The target is a bacterial CYTH domain-containing protein.

Target sequence: MGLEIERKFLVNHTLWQPSDNGILYRQGYIYTHNGNTVRVRIAGNKGYLTLKGKTKGSVRSEFEYEIPLDDAGEMLDTLCDRPLIEKIRFKQKIGELTWEIDNFLGENQGLTLAEVELKNENQKVILPSWVTEEVTHDRRYYNSNLAKNPYSKW

Starting minibinder: QALSDSTIKLLLRIAQDLLDKAKKSKDKEEAEDYKEYFEVLYEFALKKYLGKKRKRDDDDDDD

Backbone model:
């Protein structure tokens, strides 16, 4: 069982530039109920099934299984609610922290989000110049909510 | 509904792993989460398996 503590931010498009090593993510949700989710994801050439528990404070449990790519593709096509979330994820290390910057595609085109996972809730984070508003607790930006109410419809 | 036998078997294997974890967990909330995930995956696998058999036999099934 893993525990996840993260902060999420909007990104200034004129200051942040994507690198050439982004990875295409395609994901969908087969179950969302009371904060519990079951998610299927293809990241590059690897498939995953991810089970996330209800958030308690800043923490939630996470269980992830790597699954065969063909099975992940079939689950995305047949089990997940449509439309799928599609995004290109970039990773950038700043100090001791790895930032994940998601540049959304398709129904969420125009949205870029940055996330950083913390070791503890009190860890100080030096914000890069390209982050803007913190949206950690704004449910509109949850990927599971973007799947149901995509950015194009805000 | 064209879920392959491979994917059905995968879902059932993961569901079984979650059930085993639920039985071993000493944390009540963790065990209940494992059970919920098991039920979700098992019900999806069962529905697709039964839907596959019903489509082969007769497609007028209401449930």
């Amino acid at each position: 069982m893993g525990l996840e503590i993260e902060r999420k931010f909007l990104v200034n498009h004129t200051l942040w530039q994507p690198s050439d090593n982004g990875i295409l993510y395609r994901q969908g949700y087969i179950y969302t109920h009371n904060g519990n989710t079951v998610r299927v994801r293809i990241a590059g050439n690897k498939g995953y099934l991810t089970l996330k528990g209800k958030t308690k404070g800043s923490v939630r449990s996470e269980f992830e299984y790597e699954i065969p790519l063909d099975d992940a593709g079939e689950m995305l096509d047949t089990l997940c609610d449509r439309p799928l979330i599609e995004k290109i994820r970039f990773k950038q290390k700043i100090g001791e922290l790895t930032w994940e910057i998601d540049n959304f595609l398709g129904e969420n085109q125009g949205l870029t989000l940055a996330e950083v996972e913390l070791k503890n809730e009190n860890q100080k984070v030096i914000l890069p110049s390209w982050v803007t508003e913190e949206v950690t607790h704004d449910r509109r930006y949850y990927n599971s909510n973007l799947a149901k109410n995509p950015y194009s419809k805000w | 509904q064209a879920l392959s036998d491979s994917t059905i078997k995968l879902l059932l294997r993961i569901a079984q792993d979650l059930l085993d974890k639920a039985k071993k967990s000493k944390d009540k909330e963790e065990a209940e989460d494992y059970k919920e995930y098991f039920e979700v995956l098992y019900e999806f696998a069962l529905k697709k398996y039964l839907g596959k058999k019903r489509k082969r036999d007769d497609d007028d099934d209401d449930d």

All structures and changes in binding described here were computed, and none was measured.

Trial 1 made the replacement L41G in the binder's second helix, where the leucine rested against target L49. This was predicted to be very harmful, and the starting design remained the parent, the best design so far. The variant could not be placed reliably on the target. Glycine probably both removed a hydrophobic contact and loosened the helix.

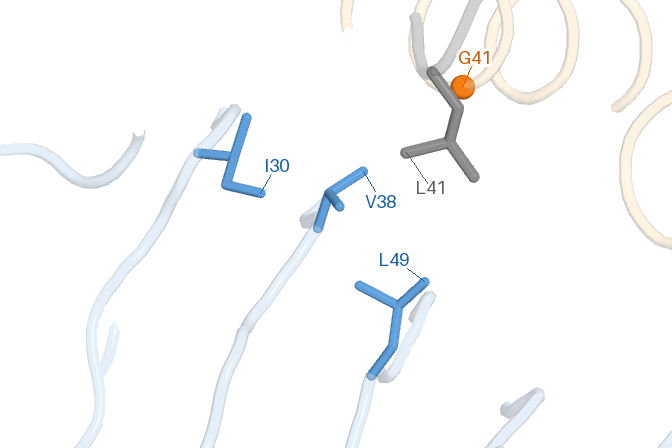
L41G near target I30, V38 and L49, with the old side chain gray, the new one orange and target residues blue. Throughout, dashed lines are the polar contacts of just the one model drawn; only those that persist from model to model count as bonds in the text.

Trial 2 combined L18A+Y34K. Binder L18, in the first helix, lay against target L51 and Y65, while Y34, in the second, met target F63. The pair was predicted to be harmful and was dropped. No dependable binding position emerged. Both replacements plausibly reduced the cover over hydrophobic strand residues, but their effects could not be separated.

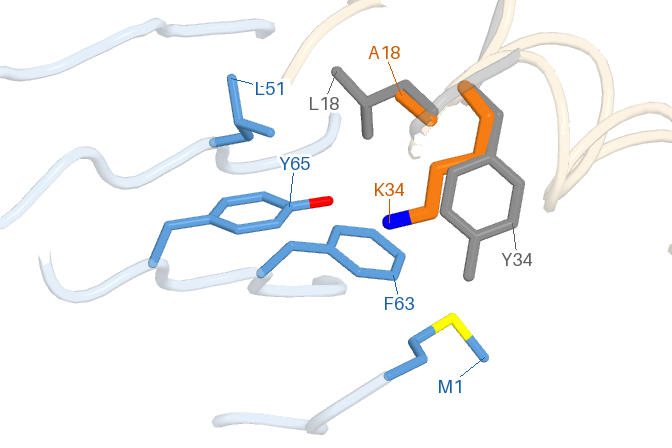
L18A+Y34K overlaid on the parent's pose, with target M1, L51, F63 and Y65.

Trial 3 tested Y34R alone, again replacing the tyrosine beside target F63. Predicted to be helpful, it became the parent. The arginine kept that contact, binder E30 also reached F63, and binder D33 gained a hydrogen bond to target S61. Arginine's flat, charged end can lie against an aromatic ring, which may have preserved the packing while letting its neighbors settle closer.

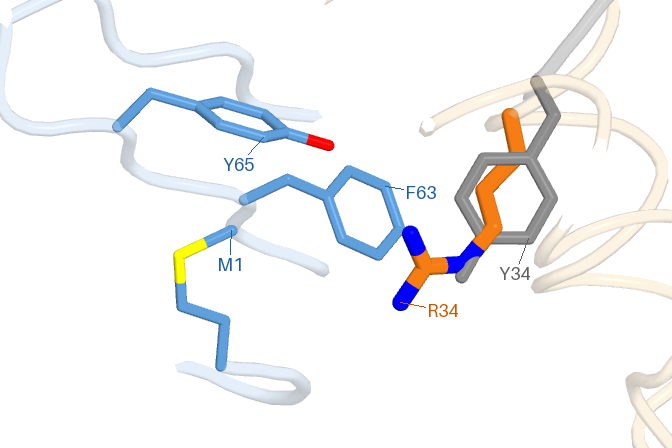
Y34R with target M1, F63 and Y65.

In trial 4, Q1N+L18W changed the binder's first residue, which touched target T78, and the leucine lying on target L51 and Y65. The combination was predicted to be severely harmful and was discarded. Its placement on the target was uncertain. Tryptophan may have been too bulky for the leucine's space, though Q1N could also have contributed.

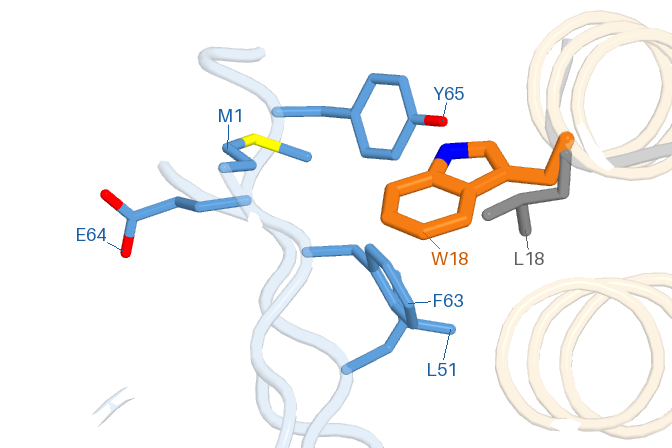
L18W overlaid on the parent's pose, with target M1, L51, F63, E64 and Y65.

Trial 5 introduced Q1K+S6R. Binder Q1 leaned on target T78, and S6, at the start of the first helix, hydrogen-bonded to target D71. Together they were predicted to be helpful, and both were carried forward. K1 only grazed T78, but R6 formed a salt bridge with D71, and binder Y37 gained a hydrogen bond to the backbone of target T37. Added positive charge near the target's acidic helix was a likely reason, although neither replacement was tested alone.

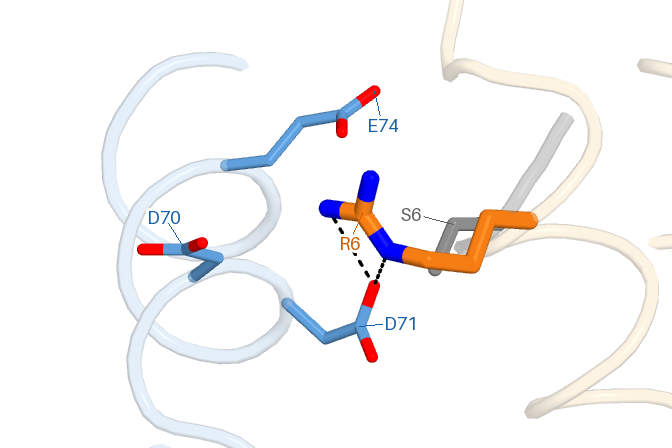
S6R with target D70, D71 and E74.

Trial 6 was D17Q, at a first-helix aspartate that lay against target Y65 and hydrogen-bonded to it. The replacement was predicted to be harmful, so the parent stood. Glutamine hardly reached Y65, and the bond from binder Y37 to the target T37 backbone disappeared. The short carboxylate seemed better placed to accept a hydrogen bond from the tyrosine than the longer amide.

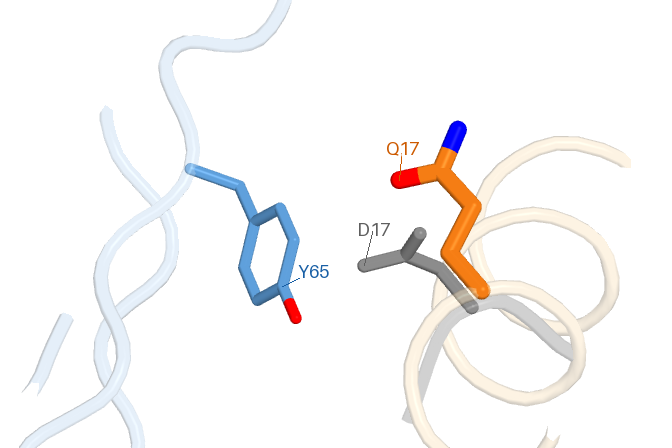
D17Q with target Y65.

Trial 7 paired D17E+F44Y. Binder D17 was bonded to target Y65, whereas F44, in the second helix, had no consistent partner in this parent. This pair was predicted to be harmful and was not kept. Y44 met target L79 and hydrogen-bonded to its backbone, but E17 made only marginal contact with Y65. Binder D33 also lost target F63, and binder Y37 lost its bond to target T37. Since glutamate kept the charge, this and D17Q suggested that length mattered at position 17, with F44Y's share unknown.

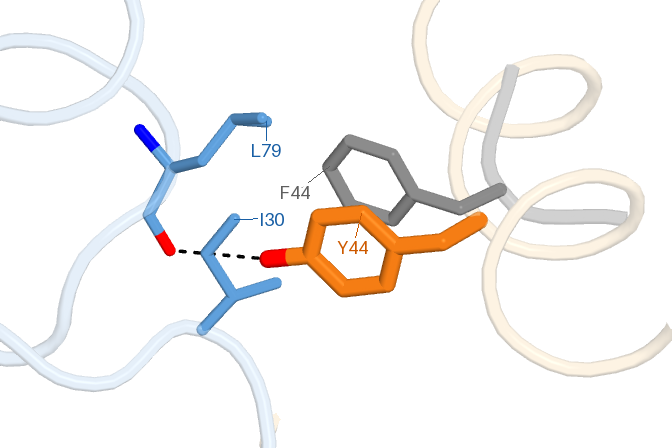
F44Y with target I30 and L79.

Trial 8 made A2N+I14L. Binder A2 just brushed target E74, while I14, in the first helix, sat against target L49 and Y65. The variant was set aside, as the replacements were predicted to be harmful. N2 stayed as peripheral as the alanine, and L14 kept Y65 but lost L49. Isoleucine's branch near the backbone may have fitted this spot better, though A2N was not ruled out.

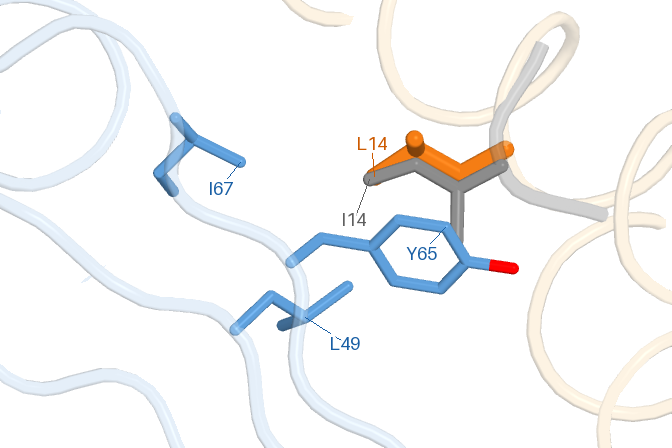
I14L with target L49, Y65 and I67.

Trial 9, R6G+D17T, replaced the binder's salt-bridge partner for target D71 and its hydrogen-bond partner for target Y65. It was predicted to be strongly harmful, and the parent was retained. No reliable arrangement of the complex was found. Two polar anchors were probably lost at once, and both glycine and threonine are relatively poor helix formers.

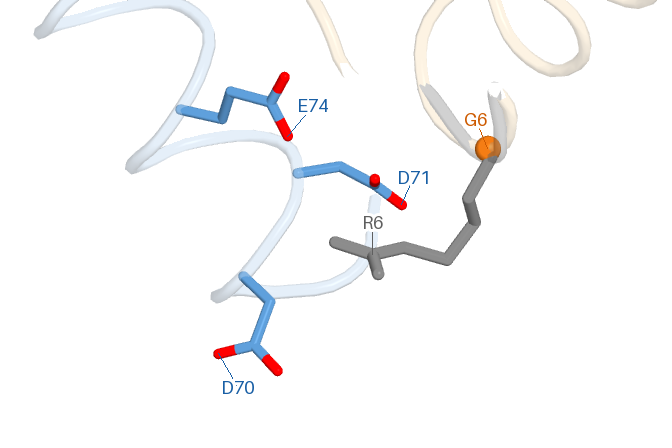
R6G overlaid on the parent's pose, with target D70, D71 and E74.

Trial 10 applied E29Q+L41F to the second helix. Binder E29 formed a salt bridge with target K56, and L41 touched target L49 and L51. The two were predicted to be harmful together and were left behind. Q29 scarcely met K56, while F41 added target V38 to the leucine's contacts. The binder shifted, its Y37 gaining contact with target G53 and losing the bond to target T37. The larger ring may have pushed the helix out of place, or the lost salt bridge may have mattered.

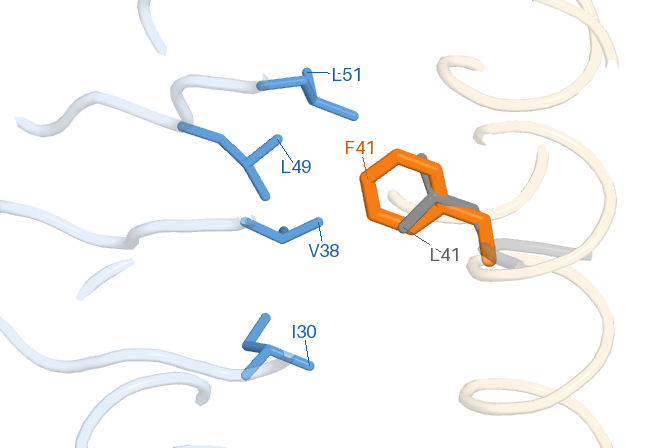
L41F with target I30, V38, L49 and L51.

Trial 11 tried L3A in the binder's N-terminal loop, where the leucine contacted target E74 and L79. This was predicted to be helpful and gave a new parent. Alanine kept L79 and let go of E74, and binder Y37 came into contact with target G53. The contacts did not clearly explain the gain, though removing a greasy side chain from beside a carboxylate may have helped.

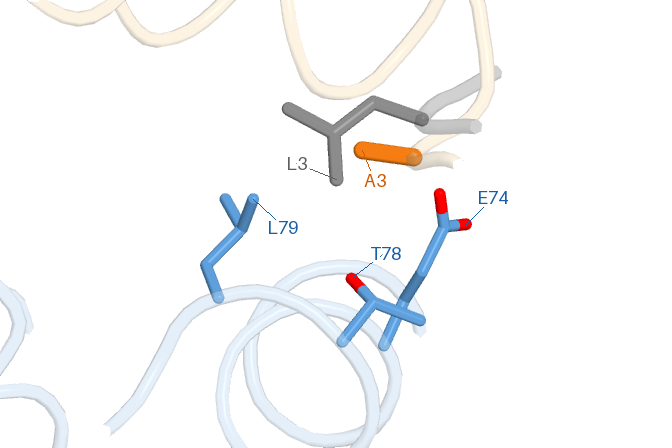
L3A with target E74, T78 and L79.

Trial 12 brought T7V+Y37S. Binder T7, in the first helix, hydrogen-bonded to target D71 and E74 and touched M75. Binder Y37, in the second, lay across target L51, K52, G53 and F63, with hydrogen bonds to S61 and the K52 and G53 backbone. The pair was predicted to be helpful, and both entered the parent.

V7 nestled against the same target residues without hydrogen bonds, and S37 kept only L51 and F63. Binder D33 lost its bond to target S61, but binder L11 reached target L49, and binder E36 and V40 settled against target N36. A smaller residue at 37 may have let the helices sit closer, and valine may have suited M75, but neither could be credited separately.

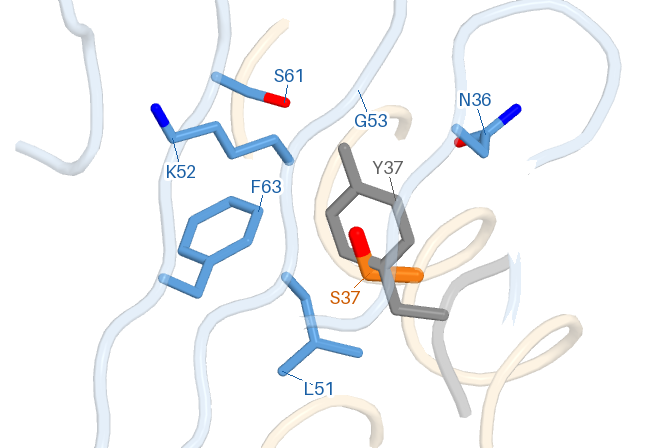
Y37S with target N36, L51, K52, G53, S61 and F63.

Trial 13 was K52L, at a second-helix position with no lasting target contact. It was predicted to be harmless but brought no gain, so the parent stayed. The leucine likewise found no partner, although binder I8 now touched target L79. The position probably lay too far from the interface to matter.

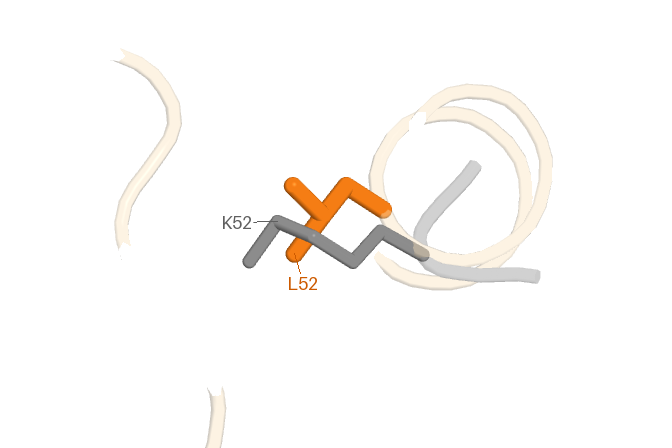
K52L, with no target residue close enough to be drawn.

Trial 14 joined E30I+L41A. In this parent, binder E30 rested on target M1 and binder L41 on target L51. Predicted to be harmful, the pair was rejected. I30 moved onto target L3, and A41 was left almost clear of L51. Binder E29 formed a salt bridge with target K56 and binder D33 a hydrogen bond with target S61, without making up the difference. As with L41G, lost hydrophobic bulk was a likely cause, though E30I may have contributed.

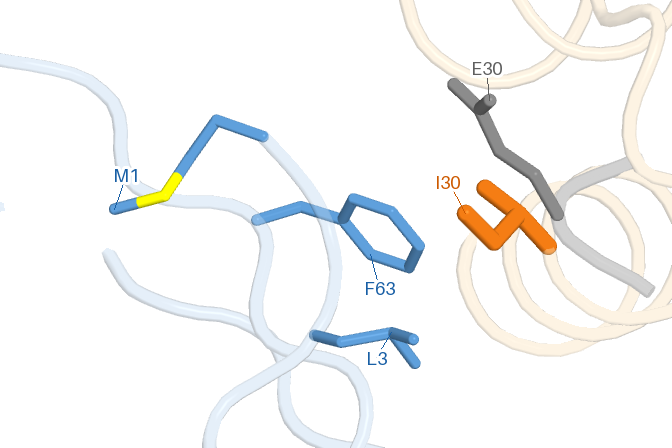
E30I with target M1, L3 and F63.

Trial 15 tested E29Q+D58E, at binder positions that had no steady hold on the target in this parent. The replacements were predicted to be harmless, with no real advantage, and were not adopted. Q29 skimmed target K56 and E58 found no partner. This tolerance made L41F the likelier source of harm in trial 10, although E29 had formed a salt bridge in that earlier parent.

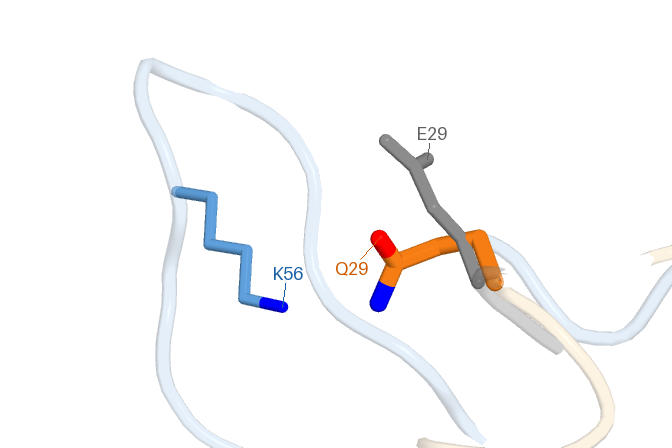
E29Q with target K56.

Trial 16 made F44I, where the binder's ring now lay against target I30 and L79. The effect was predicted to be neutral, and the parent was unchanged. Isoleucine kept I30 and exchanged L79 for target Y31 and V38. Binder L41 also regained target L49, and binder E29 paired with target K56. One set of hydrophobic contacts apparently substituted for another.

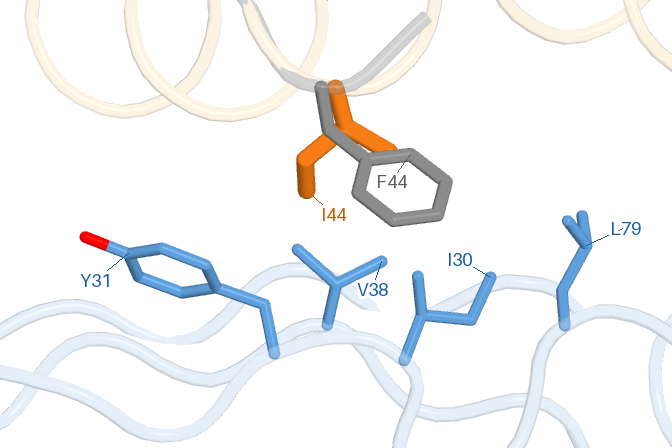
F44I with target I30, Y31, V38 and L79.

In trial 17, E30D shortened the binder glutamate that touched target M1. This was predicted to be harmless, though no improvement, and E30 was retained. The aspartate lost M1 and only brushed target F63, suggesting that the M1 contact contributed little.

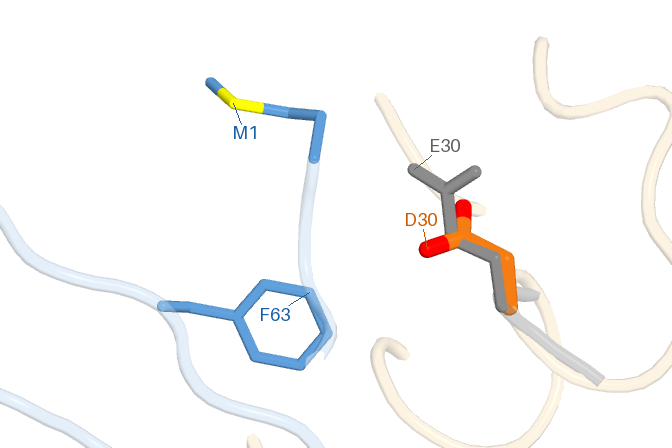
E30D with target M1 and F63.

Trial 18 introduced E36P in the second helix, where the binder glutamate lay against target N36 and hydrogen-bonded to it. It was predicted to be very harmful and was not carried forward. The variant had no well-defined position on the target. Proline lacks the backbone hydrogen that a helix needs, so it probably distorted the helix as well as removing the bond to N36.

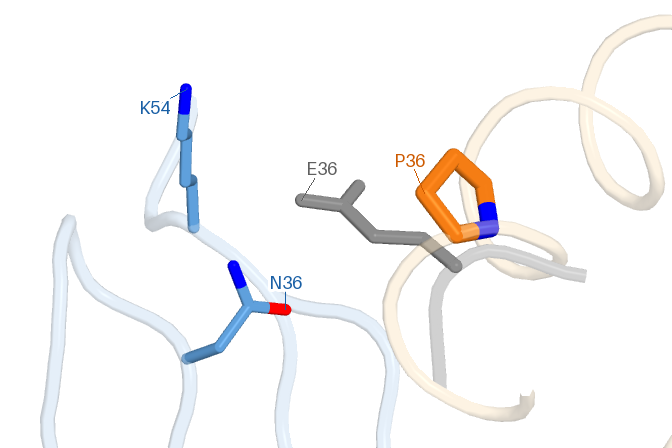
E36P overlaid on the parent's pose, with target N36 and K54.

The best design overall came from trial 12 and carried Q1K+L3A+S6R+T7V+Y34R+Y37S. It was predicted to bind far better than the starting design, with a confidently modelled interface.

Final sequence: KAASDRVIKLLLRIAQDLLDKAKKSKDKEEAEDRKESFEVLYEFALKKYLGKKRKRDDDDDDD

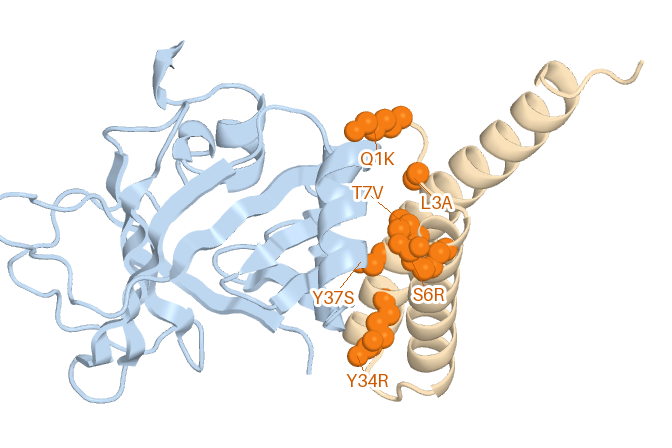
The final complex, with the target pale blue, the binder pale orange and side chains that differ from the start as orange spheres.

Against this target, the predictions favored a hydrophobic core of well-matched side chains. Binder V7, L10 and L11 covered target M75, while binder I14, L18 and L41 covered the strand surface formed by target L49, L51 and Y65. Binder V40 lay against target Y31 and N36. Leucine was preferred at 18 and 41 in every comparison, as was isoleucine at 14, although most of those trials included a second replacement. Position 44, near target I30, accepted either phenylalanine or isoleucine.

Around that core, the predictions favored arginine at binder position 6, which ended with salt bridges to target D71 and E74, and a short aspartate at 17 for target Y65. Binder S4 and E36 supplied hydrogen bonds to target E74 and N36. Arginine at 34 suited target F63, and small side chains did well at 3 and, alongside V7, at 37. Binder positions 29, 30, 52 and 58 allowed some variation.

The changes to avoid, on these predictions, were glycine or proline in the contacting helices, a longer side chain at 17, and much smaller or larger ones at 18 and 41. Extra contacts were no guarantee of stronger predicted binding, and the best design gave up several hydrogen bonds while packing more closely elsewhere.